How does a binder grip a surface with so few large side chains? This site on a DUF3060 domain-containing protein from Sphingomonas is mostly short strands and loops rich in glycine and alanine, with several acidic groups among them. The binder, a nanobody, must deal with exposed backbone and negative charge side by side.

Target: MHDFRKLAVMILAPIAASWALPAQAQTEFSGAGENSEIDCNGGTVQVEGASNTLTIRGACTGLNLTGAGNRIVIDLATKSTIQVEGADNQIRWRAPGEARPRISMTGAGNRIMREK

Starting nanobody: QVQLVESGGGVVQPGRSLRLSCAASGSISSRGIMGWYRQAPGKQRELVASILLSSDKTNYADSVKGRFTISRDNSKNTMYLQMNSLKPEDTAVYYCYANLRLRGPGGSYSWHDYWGQGTQVTVSS

Here is the predicted structure of the unmutated complex.
């Protein structure tokens, strides 16, 4: 009575290589009036909210902000983007060396500037 | 494509209440932010209250916490600001604001911000 098939299976423990970027490429935050620190792990971060104070680390390749009255400090990668839609958001950014993000913003009273 | 119309402003005595309404014409998505700003003469515009459309999370400026309540009625595309215990310092033009994800021609989505024309609130004896 030797069921040889039970052995063959194994292990399909497929190393499910989720190093595929979608899950690591985007970090999401949604909040109102929160103070938080976020690690983007080298990816983009999506922020939706109002009156949040956020410190975002991890050499981010992008920030997409939709909201009002948010204050953000973000560490950017050498190639990065910042997109803002909303009102009265304040973003201060840092990047290696002379690198600068590509910036797109719409709405009123938004400020995006290099920290220092 | 979306218009915001405020109503409910007026002149009231300190300690009284007012309710502002903001009616939105057009489609309102489940993603976005609505809120109330105010601007007093000689001062910068400030965010008074906000509500996230996806979750109904709210936030208030410290100066109005406990006195003002933001709410909305999705069946009427209307947002409200209930203002209780009004003080002379609340005197300002109040603006409805929205940042909405809307479907454009061709079916793609983009984000847009909208402002109402403002309604005056005056608190004085």
């Amino acid at each position: 009575m030797h069921d040889f098939r039970k052995l063959a299976v194994m292990i399909l423990a497929p190393i499910a290589a989720s190093w595929a970027l979608p899950a690591q490429a985007q970090t999401e935050f949604s909040g109102a009036g929160e103070n938080s620190e976020i690690d983007c792990n080298g990816g983009t971060v999506q922020v939706e909210g109002a009156s949040n104070t956020l410190t975002i680390r991890g050499a981010c390749t992008g920030l997409n902000l939709t909201g009002a009255g948010n204050r953000i400090v973000i560490d950017l990668a050498t190639k990065s983007t910042i997109q803002v839609e909303g009102a009265d958001n304040q973003i201060r950014w840092r990047a290696p060396g002379e690198a600068r993000p590509r910036i797109s913003m719409t709405g009123a009273g938004n400020r995006i500037m290099r920290e220092k | 494509q979306v218009q915001l119309v405020e109503s409910g402003g007026g002149v009231v005595q300190p300690g009284r209440s007012l309710r502002l309404s903001c009616a939105a014409s057009g489609s309102i998505s489940s993603r976005g932010i609505m809120g109330w700003y105010r601007q007093a003469p000689g001062k910068q515009r400030e965010l008074v209250a906000s509500i996230l459309l996806s979750s109904d999370k709210t936030n208030y400026a410290d100066s109005v916490k406990g006195r003002f309540t933001i709410s909305r009625d999705n069946s009427k595309n209307t947002m409200y600001l209930q203002m209780n215990s009004l003080k002379p310092e609340d005197t300002a033009v109040y603006y409805c604001y929205a940042n909405l994800r809307l479907r454009g021609p061709g079916g793609s989505y983009s984000w847009h911000d909208y402002w109402g024309q403002g309604t005056q609130v005056t608190v004085s004896s």

Residues are numbered sequentially along each chain, not by an antibody scheme. All structures and outcomes here are computed, and none has been checked by experiment. Each variant is built on the current lead, initially the starting nanobody, and compared with it.

## Positions 31 and 97

What does R31L/Y97R, spanning CDR1 and CDR3, do? Predicted affinity falls. In the lead, Arg31 forms a salt bridge with target Glu48, while Tyr97 packs on target Gly86 and Ala87 and hydrogen-bonds to the Ala87 backbone. The variant has no reliable pose. Leucine cannot form a salt bridge, but this pair does not separate the two mutations' effects.

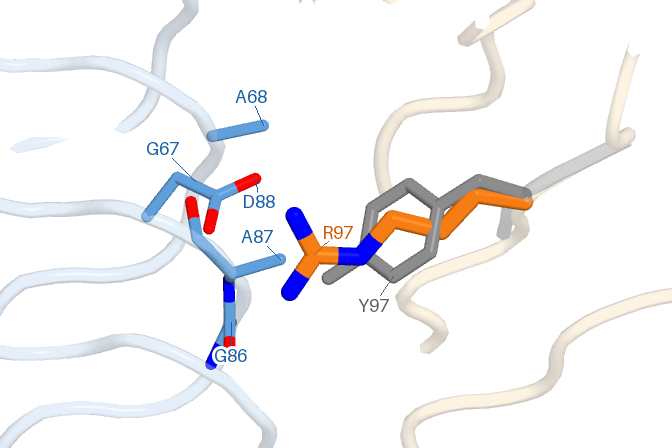
Y97R laid onto the earlier pose near target Gly86, Ala87 and Asp88, with the old side chain gray, the new one orange and target residues blue. In every panel, a dashed line is a polar contact in that particular model; the text goes by what most predictions agree on, which may be fewer bonds.

## Positions 59 and 111

How does N59L/W111D, in CDR2 and CDR3, fare? It scores below the lead. Asn59 lies against target Ala32 and Gly33 and hydrogen-bonds to Ser51; Trp111 covers target Thr66 and Glu85. The variant's placement is uncertain. Losing a polar partner or bringing an acid near Glu85 could each contribute.

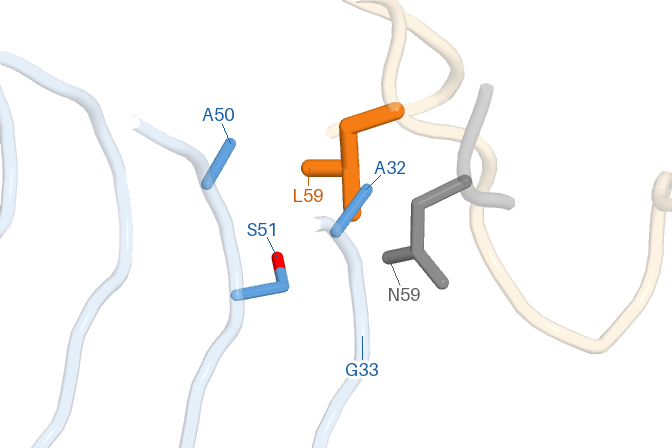
N59L near target Ala32, Gly33 and Ser51.

## Position 57

What follows from K57Y in CDR2? The mutation is computed to be unfavorable. Lys57 donates a hydrogen bond to the backbone of target Ser30, and with tyrosine no dependable complex emerges. A rigid ring may be a poor substitute for a flexible, positively charged donor.

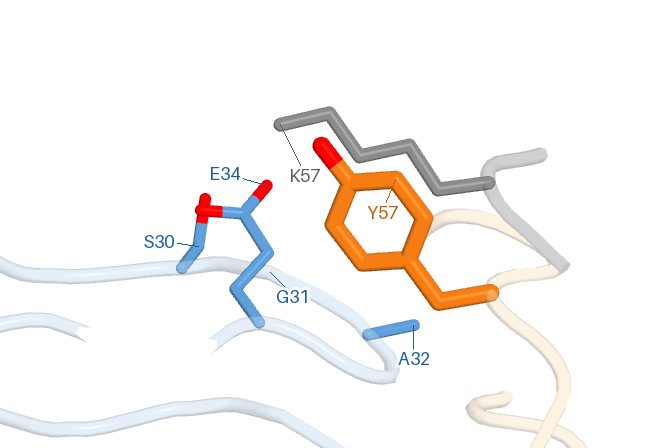
K57Y near target Ser30, Gly31, Ala32 and Glu34.

## Position 97

What about Y97R alone? Predicted affinity drops, and the binder's position is unresolved. This mutation is therefore harmful in the model even with Arg31 intact. Arginine can donate hydrogen bonds, but probably cannot reproduce the way the tyrosine ring lies on target Gly86 and Ala87.

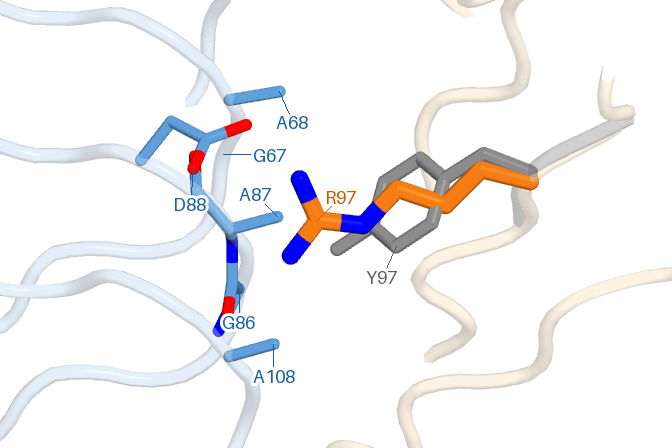
Y97R laid onto the earlier pose near target Gly86, Ala87 and Asp88.

## Positions 31 and 52

Where does R31P/L52R, in CDR1 and CDR2, land? It scores below the lead. Proline gives up the salt bridge to target Glu48, and arginine replaces a leucine that rests on target Gly31, Glu48 and Gly49. With no trustworthy pose, neither the lost charge pair nor the altered packing can be singled out.

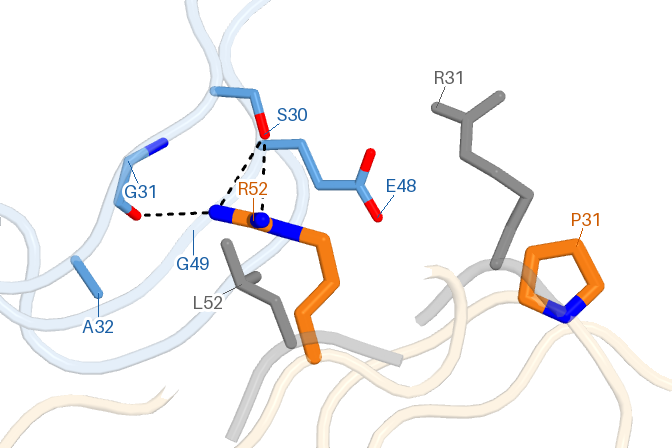
R31P/L52R near target Gly31, Glu48 and Gly49.

## Position 50

How does S50L in CDR2 affect the complex? Predicted affinity falls. The binder's Ser50 only grazes target Ala50, and the leucine variant cannot be placed with confidence. So faint a contact explains little, though there may be no room for a larger side chain.

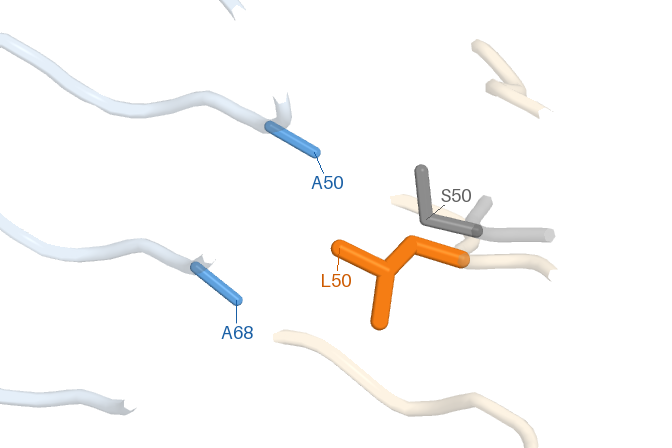
S50L near target Ala50 and Ala68.

## Position 99

What is the effect of N99V in CDR3? Predicted affinity rises sharply, and the variant becomes the current lead. Asn99 packs on target Glu85 and hydrogen-bonds to its backbone. Valine gives up that bond but packs on both Thr66 and Glu85, suggesting that a compact nonpolar group suits these strands better. Elsewhere, binder Ile33 gains contact with target Ala68, and framework Arg45 bonds to the target's Ala108 backbone.

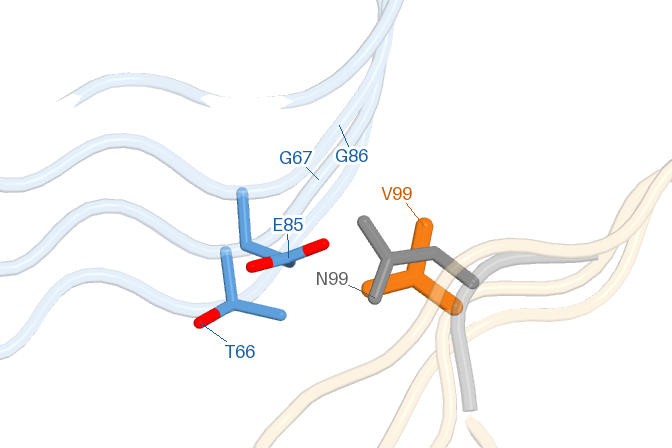
N99V near target Thr66, Gly67, Glu85 and Gly86.

## Position 97 with valine

How does Y97V compare? It scores far below the lead and yields no convincing pose. Tyr97 packs on target Ala87 and hydrogen-bonds to its backbone, whereas valine is shorter and has no hydroxyl. Together with Y97R, this suggests that the position needs tyrosine's combination of ring and polar tip.

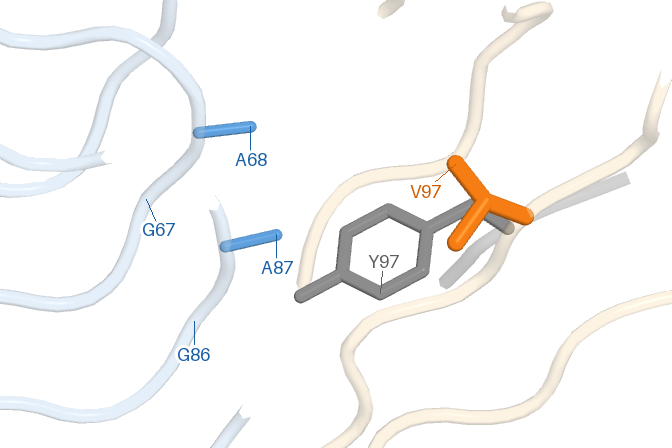
Y97V near target Gly86 and Ala87.

## Position 111

What happens with W111Y in CDR3? It is computed to be favorable and joins N99V in the lead. Tyrosine packs on target Thr66 and Glu85 just as tryptophan does, while binder Ile33 loses contact with target Gly67 and Ala68. The smaller ring may fit more easily, but the contacts do not explain the gain.

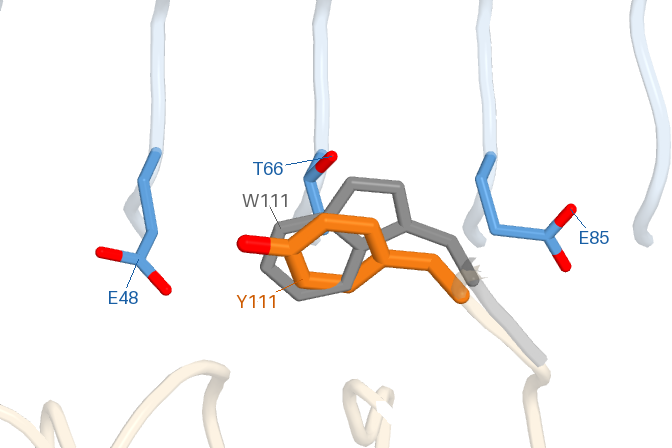
W111Y near target Glu48, Thr66 and Glu85.

## Position 57 in a new background

What does K57Y do in this lead? Predicted affinity falls steeply. Lys57 here both bonds to the backbone of target Ser30 and forms a salt bridge with Glu34. Tyrosine trades these for packing on Ser30, Gly31 and Ala32, and the pose shifts.

Binder Ile33, Leu47 and Ser54 gain contacts with target Gly67, Asp88 and Glu48, respectively. However, binder Gly32 loses its backbone bond to Glu48, Ile33 leaves Gly49, and Tyr37 stops packing on Asp88. The new contacts apparently cannot replace lysine's polar anchoring.

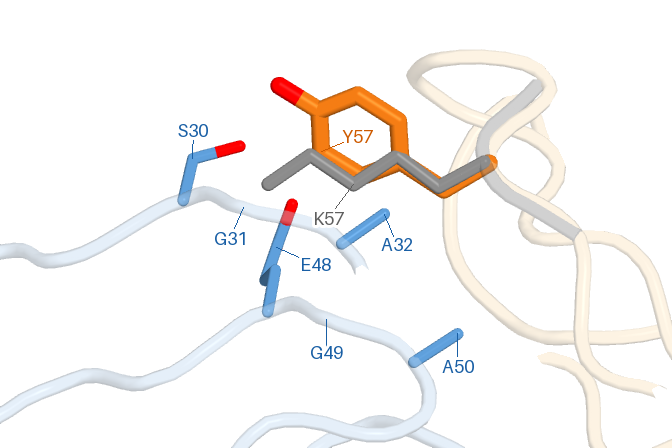
K57Y, with the old binder laid onto the new pose, near target Ser30, Gly31 and Ala32.

## Positions 33 and 54

How does I33V/S54R, in CDR1 and CDR2, perform? It scores above the lead, and both mutations are carried forward. Val33 packs on target Gly49 as isoleucine does. Ser54 brushes target Ser30 and Glu48, and Arg54 only brushes Glu48. Extra positive charge may suit this acidic surface, but no new salt bridge appears, and neither mutation can be credited alone.

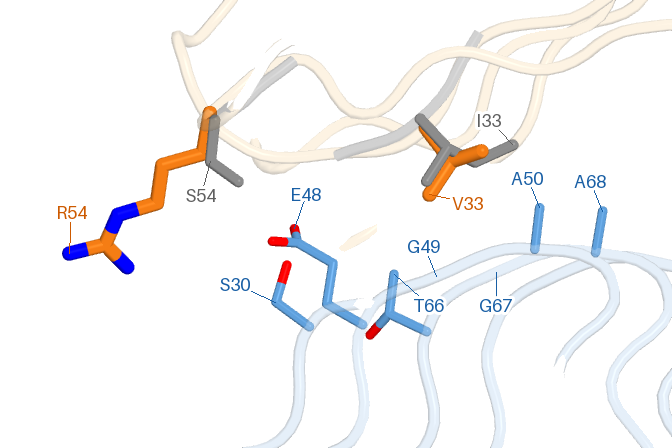
I33V/S54R near target Ser30, Glu48 and Gly49.

## Positions 55 and 59

What comes of S55Q/N59K in CDR2? The pair is computed to be unfavorable. Ser55 has no stable contact, and Gln55 just reaches target Ser30. Lys59 keeps asparagine's packing on target Ala32 and Gly33, but binder Lys57 loses its bond to the Ser30 backbone. Either longer side chain might disturb that nearby anchor.

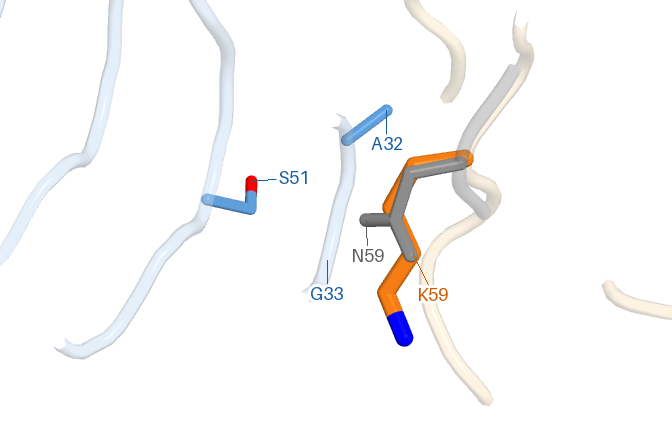
N59K near target Ala32, Gly33 and Ser51.

## Positions 31 and 99

How does the model treat R31S/V99S? Predicted affinity drops greatly, and no credible pose remains. Serine can neither form Arg31's salt bridge with target Glu48 nor supply Val99's nonpolar bulk against target Thr66, Gly67 and Glu85. Both losses plausibly matter, in unknown proportions.

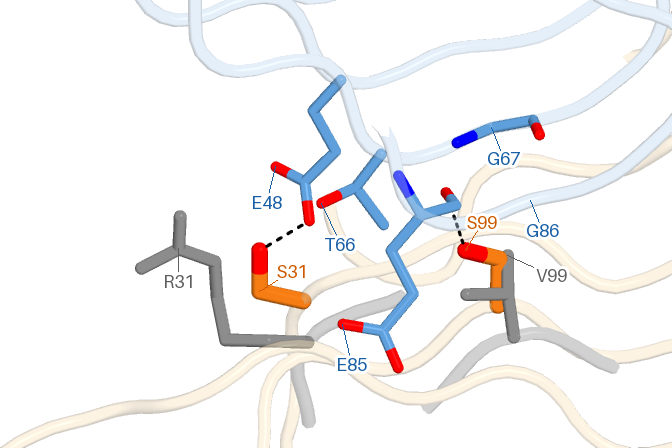
R31S/V99S near target Glu48, Thr66, Gly67 and Glu85.

## Positions 99 and 111

What if V99N/Y111W restores two starting residues? The variant scores far below the lead. Asn99 packs on target Thr66 and Gly67 and bonds to the Gly67 backbone, but lacks valine's contact with Glu85. Trp111 adds target Glu48 to tyrosine's contacts with Thr66 and Glu85. Binder Trp115 gains packing on target Ala87, while Tyr97 loses its bond to that residue's backbone. The result agrees with the earlier single mutations and suggests that added contacts need not mean a better fit.

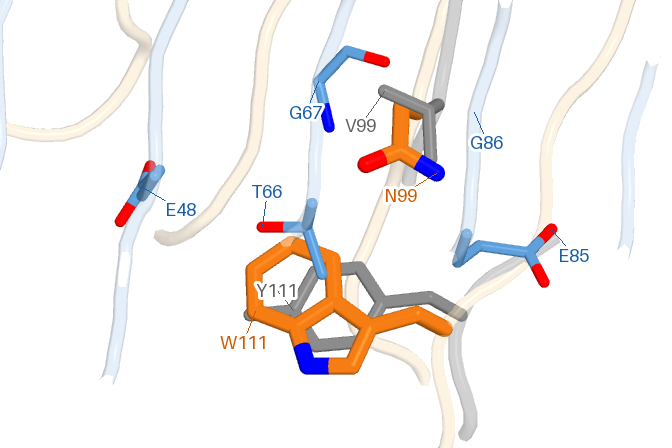
V99N/Y111W near target Glu48, Thr66, Gly67 and Glu85.

## Position 112

What does H112S in CDR3 bring? Predicted affinity is essentially unchanged, and the lead keeps its histidine. Both residues make only glancing contact with target Glu85, so this side chain probably contributes little.

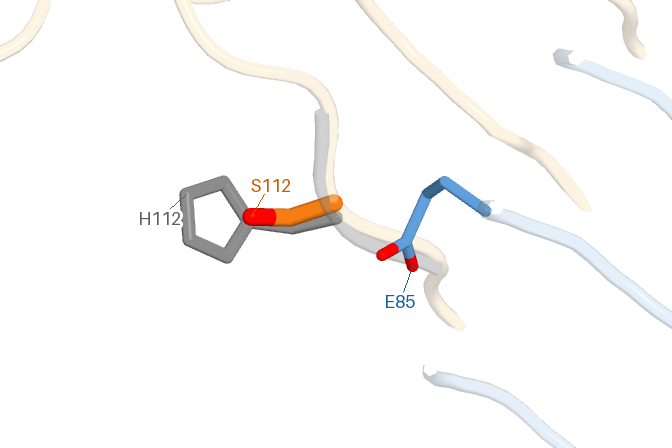
H112S near target Glu85.

## What the predictions favor

The best design carries I33V/S54R/N99V/W111Y. It has a confidently modelled interface and a predicted affinity far above that of the starting nanobody.

Final nanobody: QVQLVESGGGVVQPGRSLRLSCAASGSISSRGVMGWYRQAPGKQRELVASILLRSDKTNYADSVKGRFTISRDNSKNTMYLQMNSLKPEDTAVYYCYAVLRLRGPGGSYSYHDYWGQGTQVTVSS

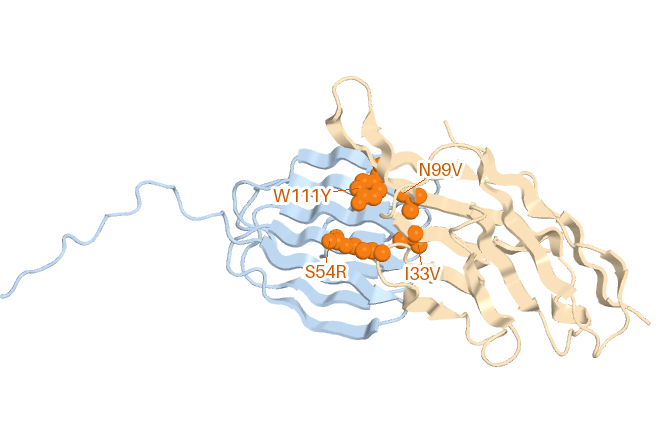
The final complex, with the target pale blue, the binder pale orange and side chains that differ from the start as orange spheres.

The predictions favor close packing on the target's strands, supported by polar anchors. In CDR3, that means compact, nonpolar Val99 against target Thr66, Gly67 and Glu85, with Tyr111 beside it and Tyr97 bonding to the target's Ala87 backbone. Binder Val33 and Leu52 cover target Gly49.

The target's acids pair with basic binder residues: Glu48 with Arg31, Glu34 with Lys57, and Asp88 with Arg45, joined by a hydrogen bond from Tyr37. Lys57 has direct support from a single mutation, whereas Arg31 changes only in pairs and the framework contacts are untested.

The predictions argue against arginine or valine at binder position 97, tyrosine at 57, leucine at 50 and a return to asparagine at 99. Added bulk or positive charge is no general remedy: this target appears to want side chains that fit its shallow surface while preserving the bonds to its backbone at Ser30 and Ala87.